User: The target is FMN reductase (NADH) RutF, from Pseudomonadota.

Target sequence: MSTSSKLQLKTGSSMPRDNSSSEETLGLNRESFRNAMARLGGAVNVVTTDGPAGRGGFTATAVCSVSDTPPTLLVCLNRSASVYDLVKANGKICVNTLSPGQEDIAAIFGGKTPMTERFAVGTWSESRTGVPVLTNAVINFECSIVHSVEMGTHDVLFCRVLAADVDMTAGGLVYFDRRFHGLAASSPA

Starting minibinder sequence: MEKKEISDEELEEFLEFMEDLYDFAESVKDPELREKIKQKAKEIARAFRKKYGYGDDFILRWR

A model of the two together, with the target as the first chain:
Amino acid sequence: MSTSSKLQLKTGSSMPRDNSSSEETLGLNRESFRNAMARLGGAVNVVTTDGPAGRGGFTATAVCSVSDTPPTLLVCLNRSASVYDLVKANGKICVNTLSPGQEDIAAIFGGKTPMTERFAVGTWSESRTGVPVLTNAVINFECSIVHSVEMGTHDVLFCRVLAADVDMTAGGLVYFDRRFHGLAASSPA
Amino acid sequence: MEKKEISDEELEEFLEFMEDLYDFAESVKDPELREKIKQKAKEIARAFRKKYGYGDDFILRWR
């Protein structure tokens, strides 16, 4: 009980609440949820933007296909992220899915490096719509944001995919168990 | 404008505070008050992102 989850209790707990940590209700708390999500596994992406509000980017694993008709993916973005205003105001992004060997780029875009310094790692070109495109990524999805939904601390951005370039010879990069894991490209049979 | 540095511990405390604030807002039954609290939370998030620069997703990333 008192040790069931520090975090939240205290968790939740530094806020004005009625003193019941009312519902350890289903046994889930932030720590246990984060631990579960860490083992879900996901491709590592760097999401980039440029436009009237300026250039920026962030690392994300919360990217998912939505539909192929029309081609649509979603990206989740924390409203506390320094890139938030840039993404929302520019309304266009590139989702750059990383290959093995690009872990340092993921770390830079997912950490505390000032925005103006992030693009010093990696090699970047410019898309037709003017957003940064990472060279040697497995995939570059050029997108426009067509809808967003607020959920908790994040926005879910629904993004129409306008172009997708794929390196069919690259392996993949996955974040699993809080570590990067490279997936080798398949050899032709 | 230059962003200030923040320790990993302070960052985690802020993110947990934001999560607590949204949980509290969702517990408020009056729709007008609930929306006011959510708008204040957005203002706090905006102030934070102007001051500190971070990439982010809900899986605690690289640490």

Reply: All structures and outcomes here are computed predictions, and none has been tested by experiment.

User: The first trial combines G53F and Y54G in the binder. What happens?

Reply: It ranks far worse. Both residues sit in the loop after helix 2. Gly53 only grazes the target's Ser82 and Lys112, while Tyr54 lies against Lys112 and hydrogen-bonds to Ser82 through its backbone. The variant cannot be placed reliably on the target. Moving the glycine and the aromatic ring may reshape the loop, but the two effects cannot be separated.

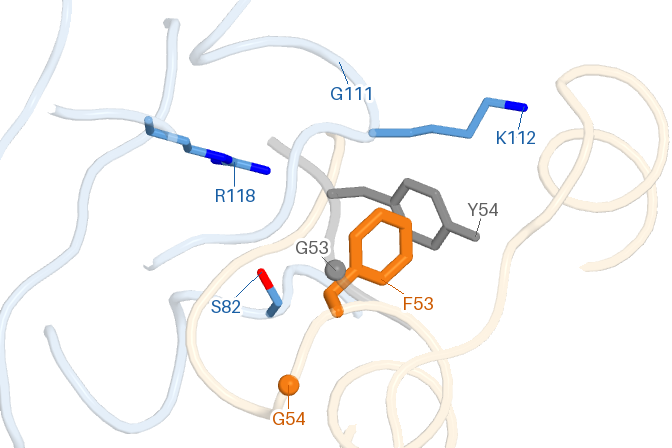
Y54G and G53F laid onto the earlier pose, with old side chains in gray, new ones in orange, and the target's Ser82, Gly111, Lys112 and Arg118 in blue. Dashes in these pictures mark polar contacts in a single prediction; the text goes by what most predictions agree on, which may be fewer bonds.

User: What about E19R with Y54M?

Reply: Predicted affinity decreases sharply. Glu19, on helix 1, forms salt bridges with the target's Arg30 and Arg34, so an arginine here would face like charges. Methionine also replaces the ring that rests on Lys112. Either edit could explain why no dependable binding mode emerges.

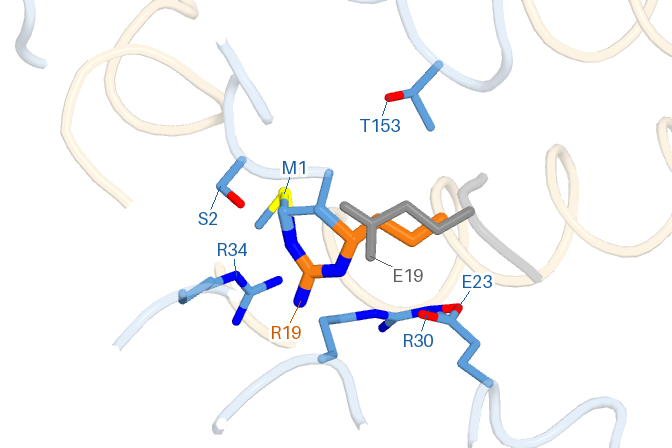
E19R with nearby target residues, including Arg30, Arg34 and Thr153.

User: How does D20G fare?

Reply: It comes out behind in the prediction. Asp20, on helix 1, has a salt bridge to the target's Arg30, and with glycine the binder's position becomes uncertain. Glycine removes the charge and tends to destabilize helices, and both effects may contribute.

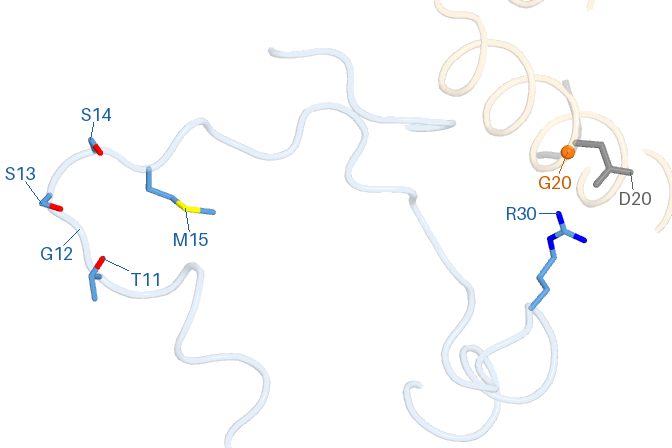
D20G with the target's Arg30 and the stretch from Thr11 to Met15.

User: And R61T?

Reply: That ranks worse. Arg61, on helix 3, only brushes the target's Tyr175, yet the threonine variant has no reliable placement. So light a contact does little to explain the result. Threonine's branched side chain may suit the helix less well.

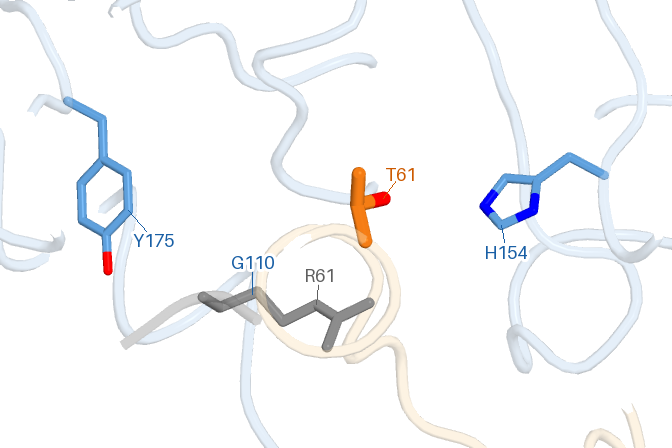
R61T laid onto the earlier pose, with the target's Gly110, His154 and Tyr175.

User: What does L15Q do?

Reply: Predicted affinity increases, and this becomes the working design. Leu15, on helix 1, makes only glancing contact with the target's Asn78, and Gln15 has no consistent partner in this model. The contacts therefore don't account for the gain, though an amide may be more at home than leucine beside a polar surface.

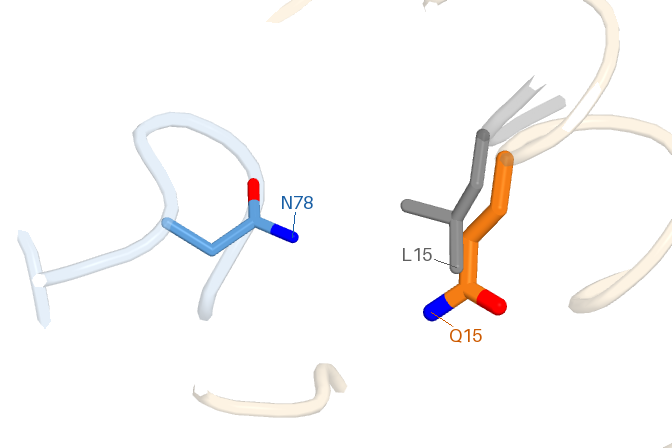
L15Q beside the target's Asn78.

User: With Gln15 in place, how do D20N and Y54I do together?

Reply: They fall far behind the working design in the prediction, and the complex is no longer modelled with confidence. Asparagine keeps the shape of Asp20 but lacks the charge that pairs with the target's Arg30. Isoleucine cannot offer Lys112 the flat face of Tyr54. Each variant lacking Tyr54 has done badly, but each also carries a second edit, so the tyrosine's own contribution is unresolved.

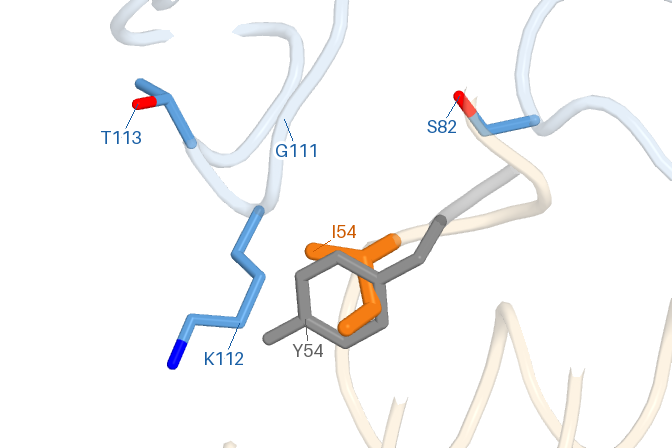
Y54I with the target's Ser82, Gly111, Lys112 and Thr113.

User: Next is E19N with K42R.

Reply: The pair ranks far worse, with no trustworthy pose. Glu19 lies against the target's Arg30 and forms salt bridges with it and Arg34, which a short, neutral asparagine cannot do. Lys42, on helix 2, pairs with the target's Glu150, and arginine keeps that positive charge. The lost acid seems the likelier cause, although this trial doesn't isolate it.

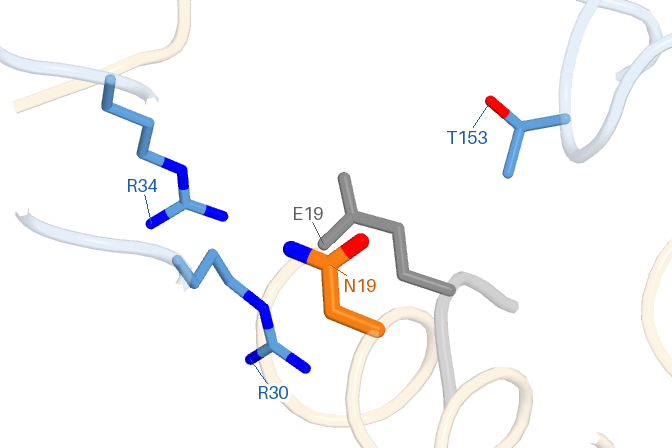
E19N with the target's Arg30, Arg34 and Thr153.

User: What about F14Y and R46V?

Reply: Predicted affinity decreases. Phe14, on helix 1, is only just in contact with the target's Ser80, whereas Tyr14 packs against it and adds a hydrogen bond. Position 46, on helix 2, has no stable target contact as either arginine or valine. The binder shifts, and its Tyr54 picks up packing on Thr113. Added contacts evidently need not improve a design, and they don't reveal which edit is costly.

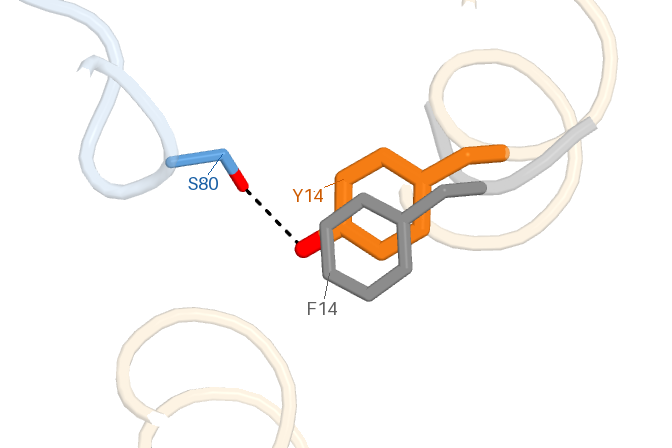
F14Y beside the target's Ser80.

User: And R46Q on its own?

Reply: It also ranks worse. Neither Arg46 nor Gln46 holds a lasting contact with the target, but the binder moves, losing the salt bridge from its Glu16 to Arg30 and the packing of its Phe48 on Ser80. Both replacements of Arg46 come with a shifted pose, which suggests that it supports the interface indirectly.

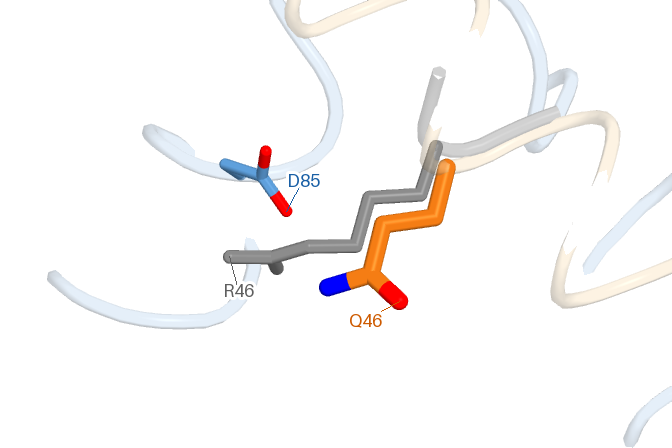
R46Q near the target's Asp85.

User: How does I6T turn out?

Reply: It comes out behind in the prediction. Ile6, in the loop before helix 1, hydrogen-bonds to the target's Lys112 through its backbone, and Thr6 does the same. The pose changes, bringing the binder's Tyr54 against Pro114. The contacts leave the decline unexplained, though isoleucine's hydrophobic bulk might help position this loop.

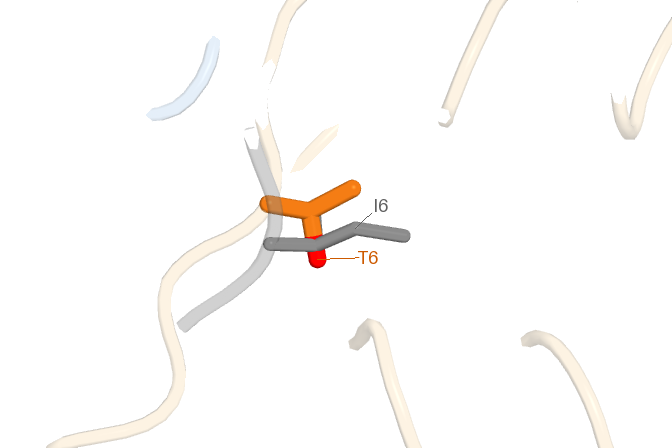
I6T, with no target residue close enough to be drawn.

User: What happens with E19K?

Reply: Predicted affinity decreases steeply, and the model finds no convincing way to seat the binder. Lysine puts a positive charge where Glu19 pairs with the target's Arg30 and Arg34. This edit stands alone, so it shows that position 19 matters. Together with the arginine and asparagine variants, it points to a need for negative charge there.

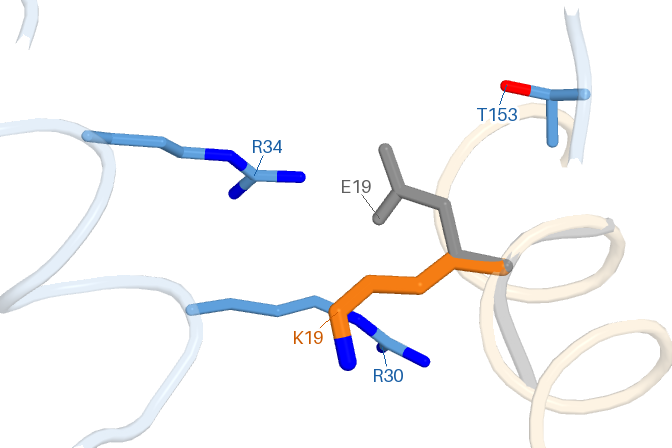
E19K laid onto the earlier pose, with the target's Arg30, Arg34 and Thr153.

User: And E16D?

Reply: It ranks worse. Glu16, on helix 1, forms salt bridges with the target's Arg30 and Arg34. Asp16 keeps both and also packs against Arg30. The binder shifts, gaining contacts from its Glu19 to Thr153, Tyr22 to Arg79 and Leu60 to Gly110. Those gains don't explain a decline, but the shorter side chain may favor a slightly different seating that fits less well overall.

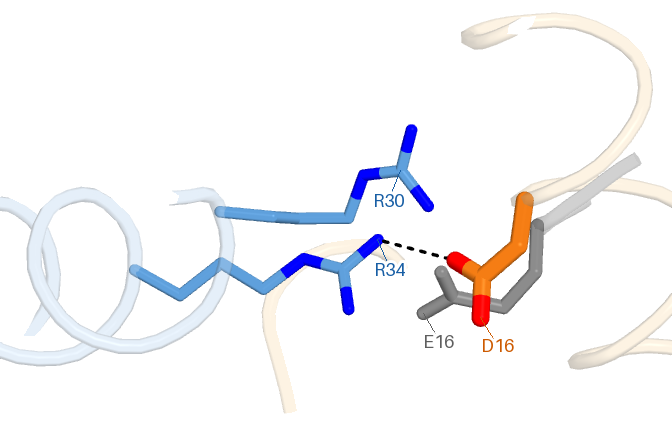
E16D with the target's Arg30 and Arg34.

User: What does A45Q do?

Reply: Predicted affinity increases greatly, and the edit joins Gln15 in the working design. Ala45, on helix 2, simply rests against the target's Arg79. Gln45 keeps that packing and adds hydrogen bonds to Arg79 and the backbone of Thr153. Its longer side chain ends in an amide that can both donate and accept hydrogen bonds, so it probably satisfies polar groups that alanine leaves unpaired.

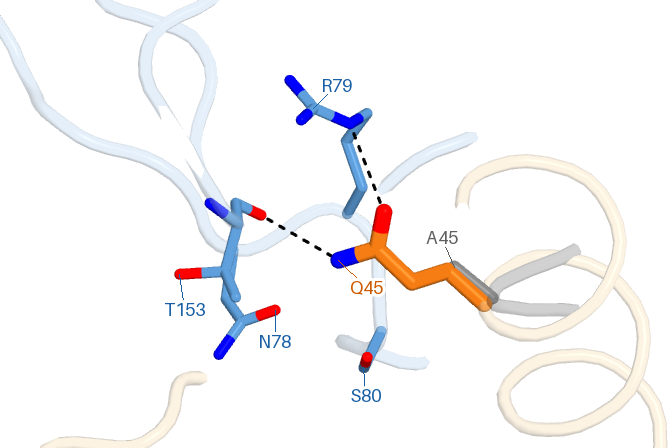
A45Q with the target's Asn78, Arg79, Ser80 and Thr153.

User: From that design, how does F48L fare?

Reply: It ranks far worse. Phe48, on helix 2, packs against the target's Ser80, while Leu48 scarcely reaches it and the binder moves. Both side chains are hydrophobic, so the ring's size and shape are probably what maintain the fit.

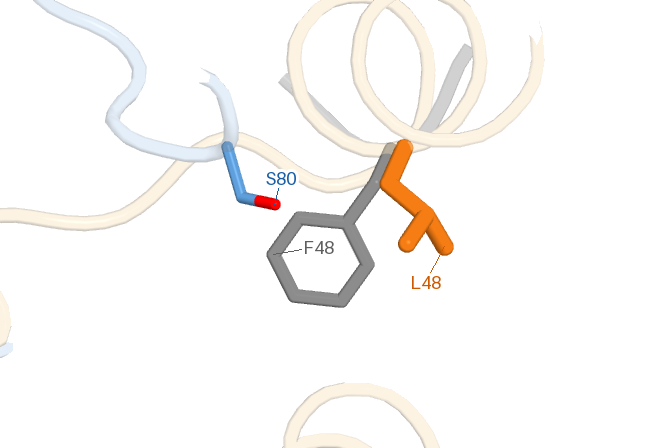
F48L beside the target's Ser80.

User: What about A47E?

Reply: Predicted affinity is essentially unchanged, and the working design keeps Ala47. Neither alanine nor glutamate at this helix 2 position engages the target consistently. Elsewhere, a backbone hydrogen bond from the binder's Trp62 to the target's Arg178 disappears, at little apparent cost.

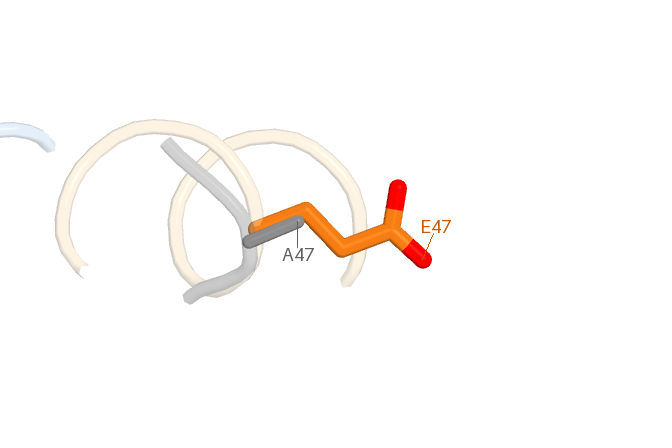
A47E, with no target residue near enough to be shown.

User: How does E16D do when paired with K51E?

Reply: The pair comes out ahead in the prediction, and both edits enter the working design. In the preceding design, Glu16 forms a salt bridge with the target's Arg34 alone. Asp16 pairs with both Arg30 and Arg34, packs against Arg30 and hydrogen-bonds to it through the backbone. The binder's Glu12 also gains a salt bridge to Arg34.

Position 51, on helix 2, has no regular target contact before or after, though a more negative binder might suit the nearby basic surface. E16D alone ranked worse before Gln45 was present, so the gain could come from K51E, the changed background or the combination.

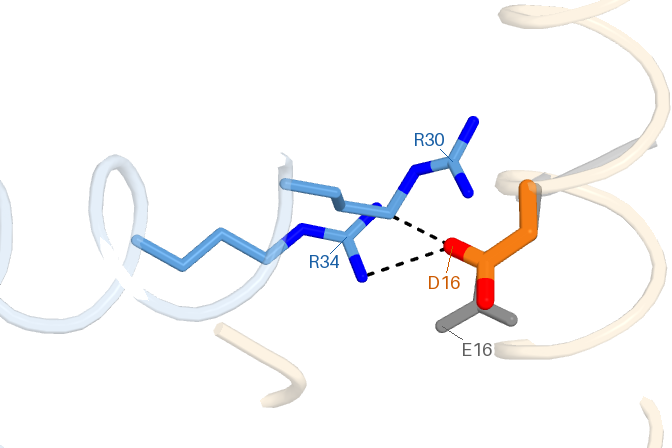
E16D, from the paired edit, with the target's Arg30 and Arg34.

User: And V28S?

Reply: It ranks about the same, so Val28 stays. The position lies in the loop between helices 1 and 2, and neither valine nor serine makes a persistent contact with the target, which fits the lack of effect.

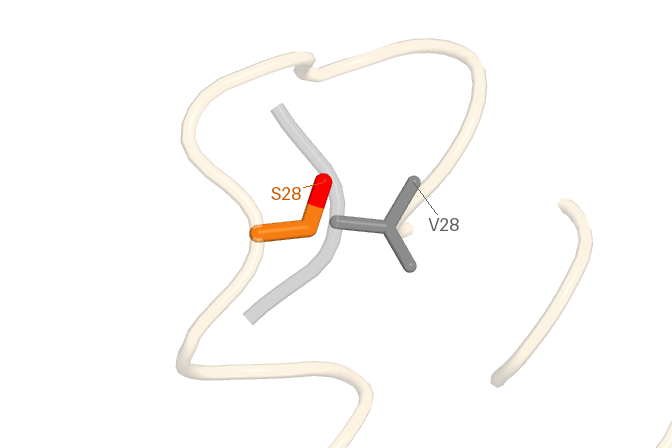
V28S, with no target residue within drawing range.

User: Which design is best overall?

Reply: The one carrying L15Q, E16D, A45Q and K51E. It ranks far better than the start, and its interface is predicted with confidence. In this model, Gln15 hydrogen-bonds to the target's Asn78 and Thr153, and Gln45 also reaches Ser80.

Final sequence: MEKKEISDEELEEFQDFMEDLYDFAESVKDPELREKIKQKAKEIQRAFRKEYGYGDDFILRWR

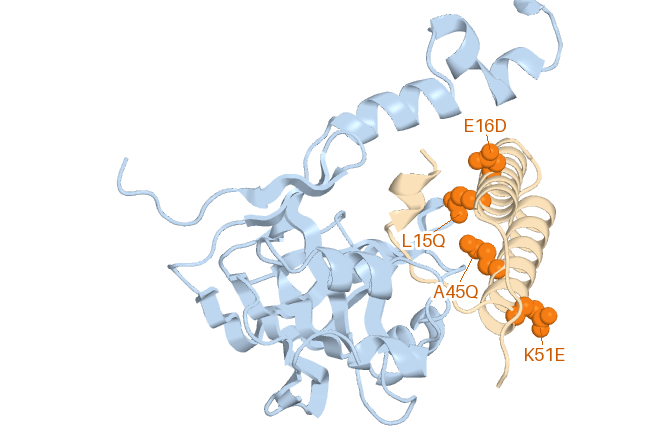
The whole final complex, with the target in pale blue, the binder in pale orange and side chains that differ from the start as orange spheres.

User: What does this target want from a binder?

Reply: The predictions favor an acidic face on helix 1 against the target's Arg30 and Arg34, supplied by the binder's Glu12, Asp16, Glu19 and Asp20. Glu19 has the strongest support, while the choice between aspartate and glutamate at position 16 appears to depend on context.

Around the target's Asn78, Arg79, Ser80 and Thr153, they favor glutamine at binder positions 15 and, above all, 45, with the ring of Phe48 against Ser80. In the final model, the binder's Lys42 pairs with Glu150, and its Arg49 and Lys50 pair with Asp85. The backbone of its Tyr54 and Gly55 meets the target's Ser82 and Gly111, and that loop seems best left intact, although its edits were only tried in pairs.

The predictions argue against positive charge at position 19, removing the acid at 19 or 20, and shrinking Phe48. They also favor keeping Ile6, Arg46 and Arg61, whose side chains appear to matter despite little direct contact, whereas positions 28 and 47 tolerate the polar replacements tried.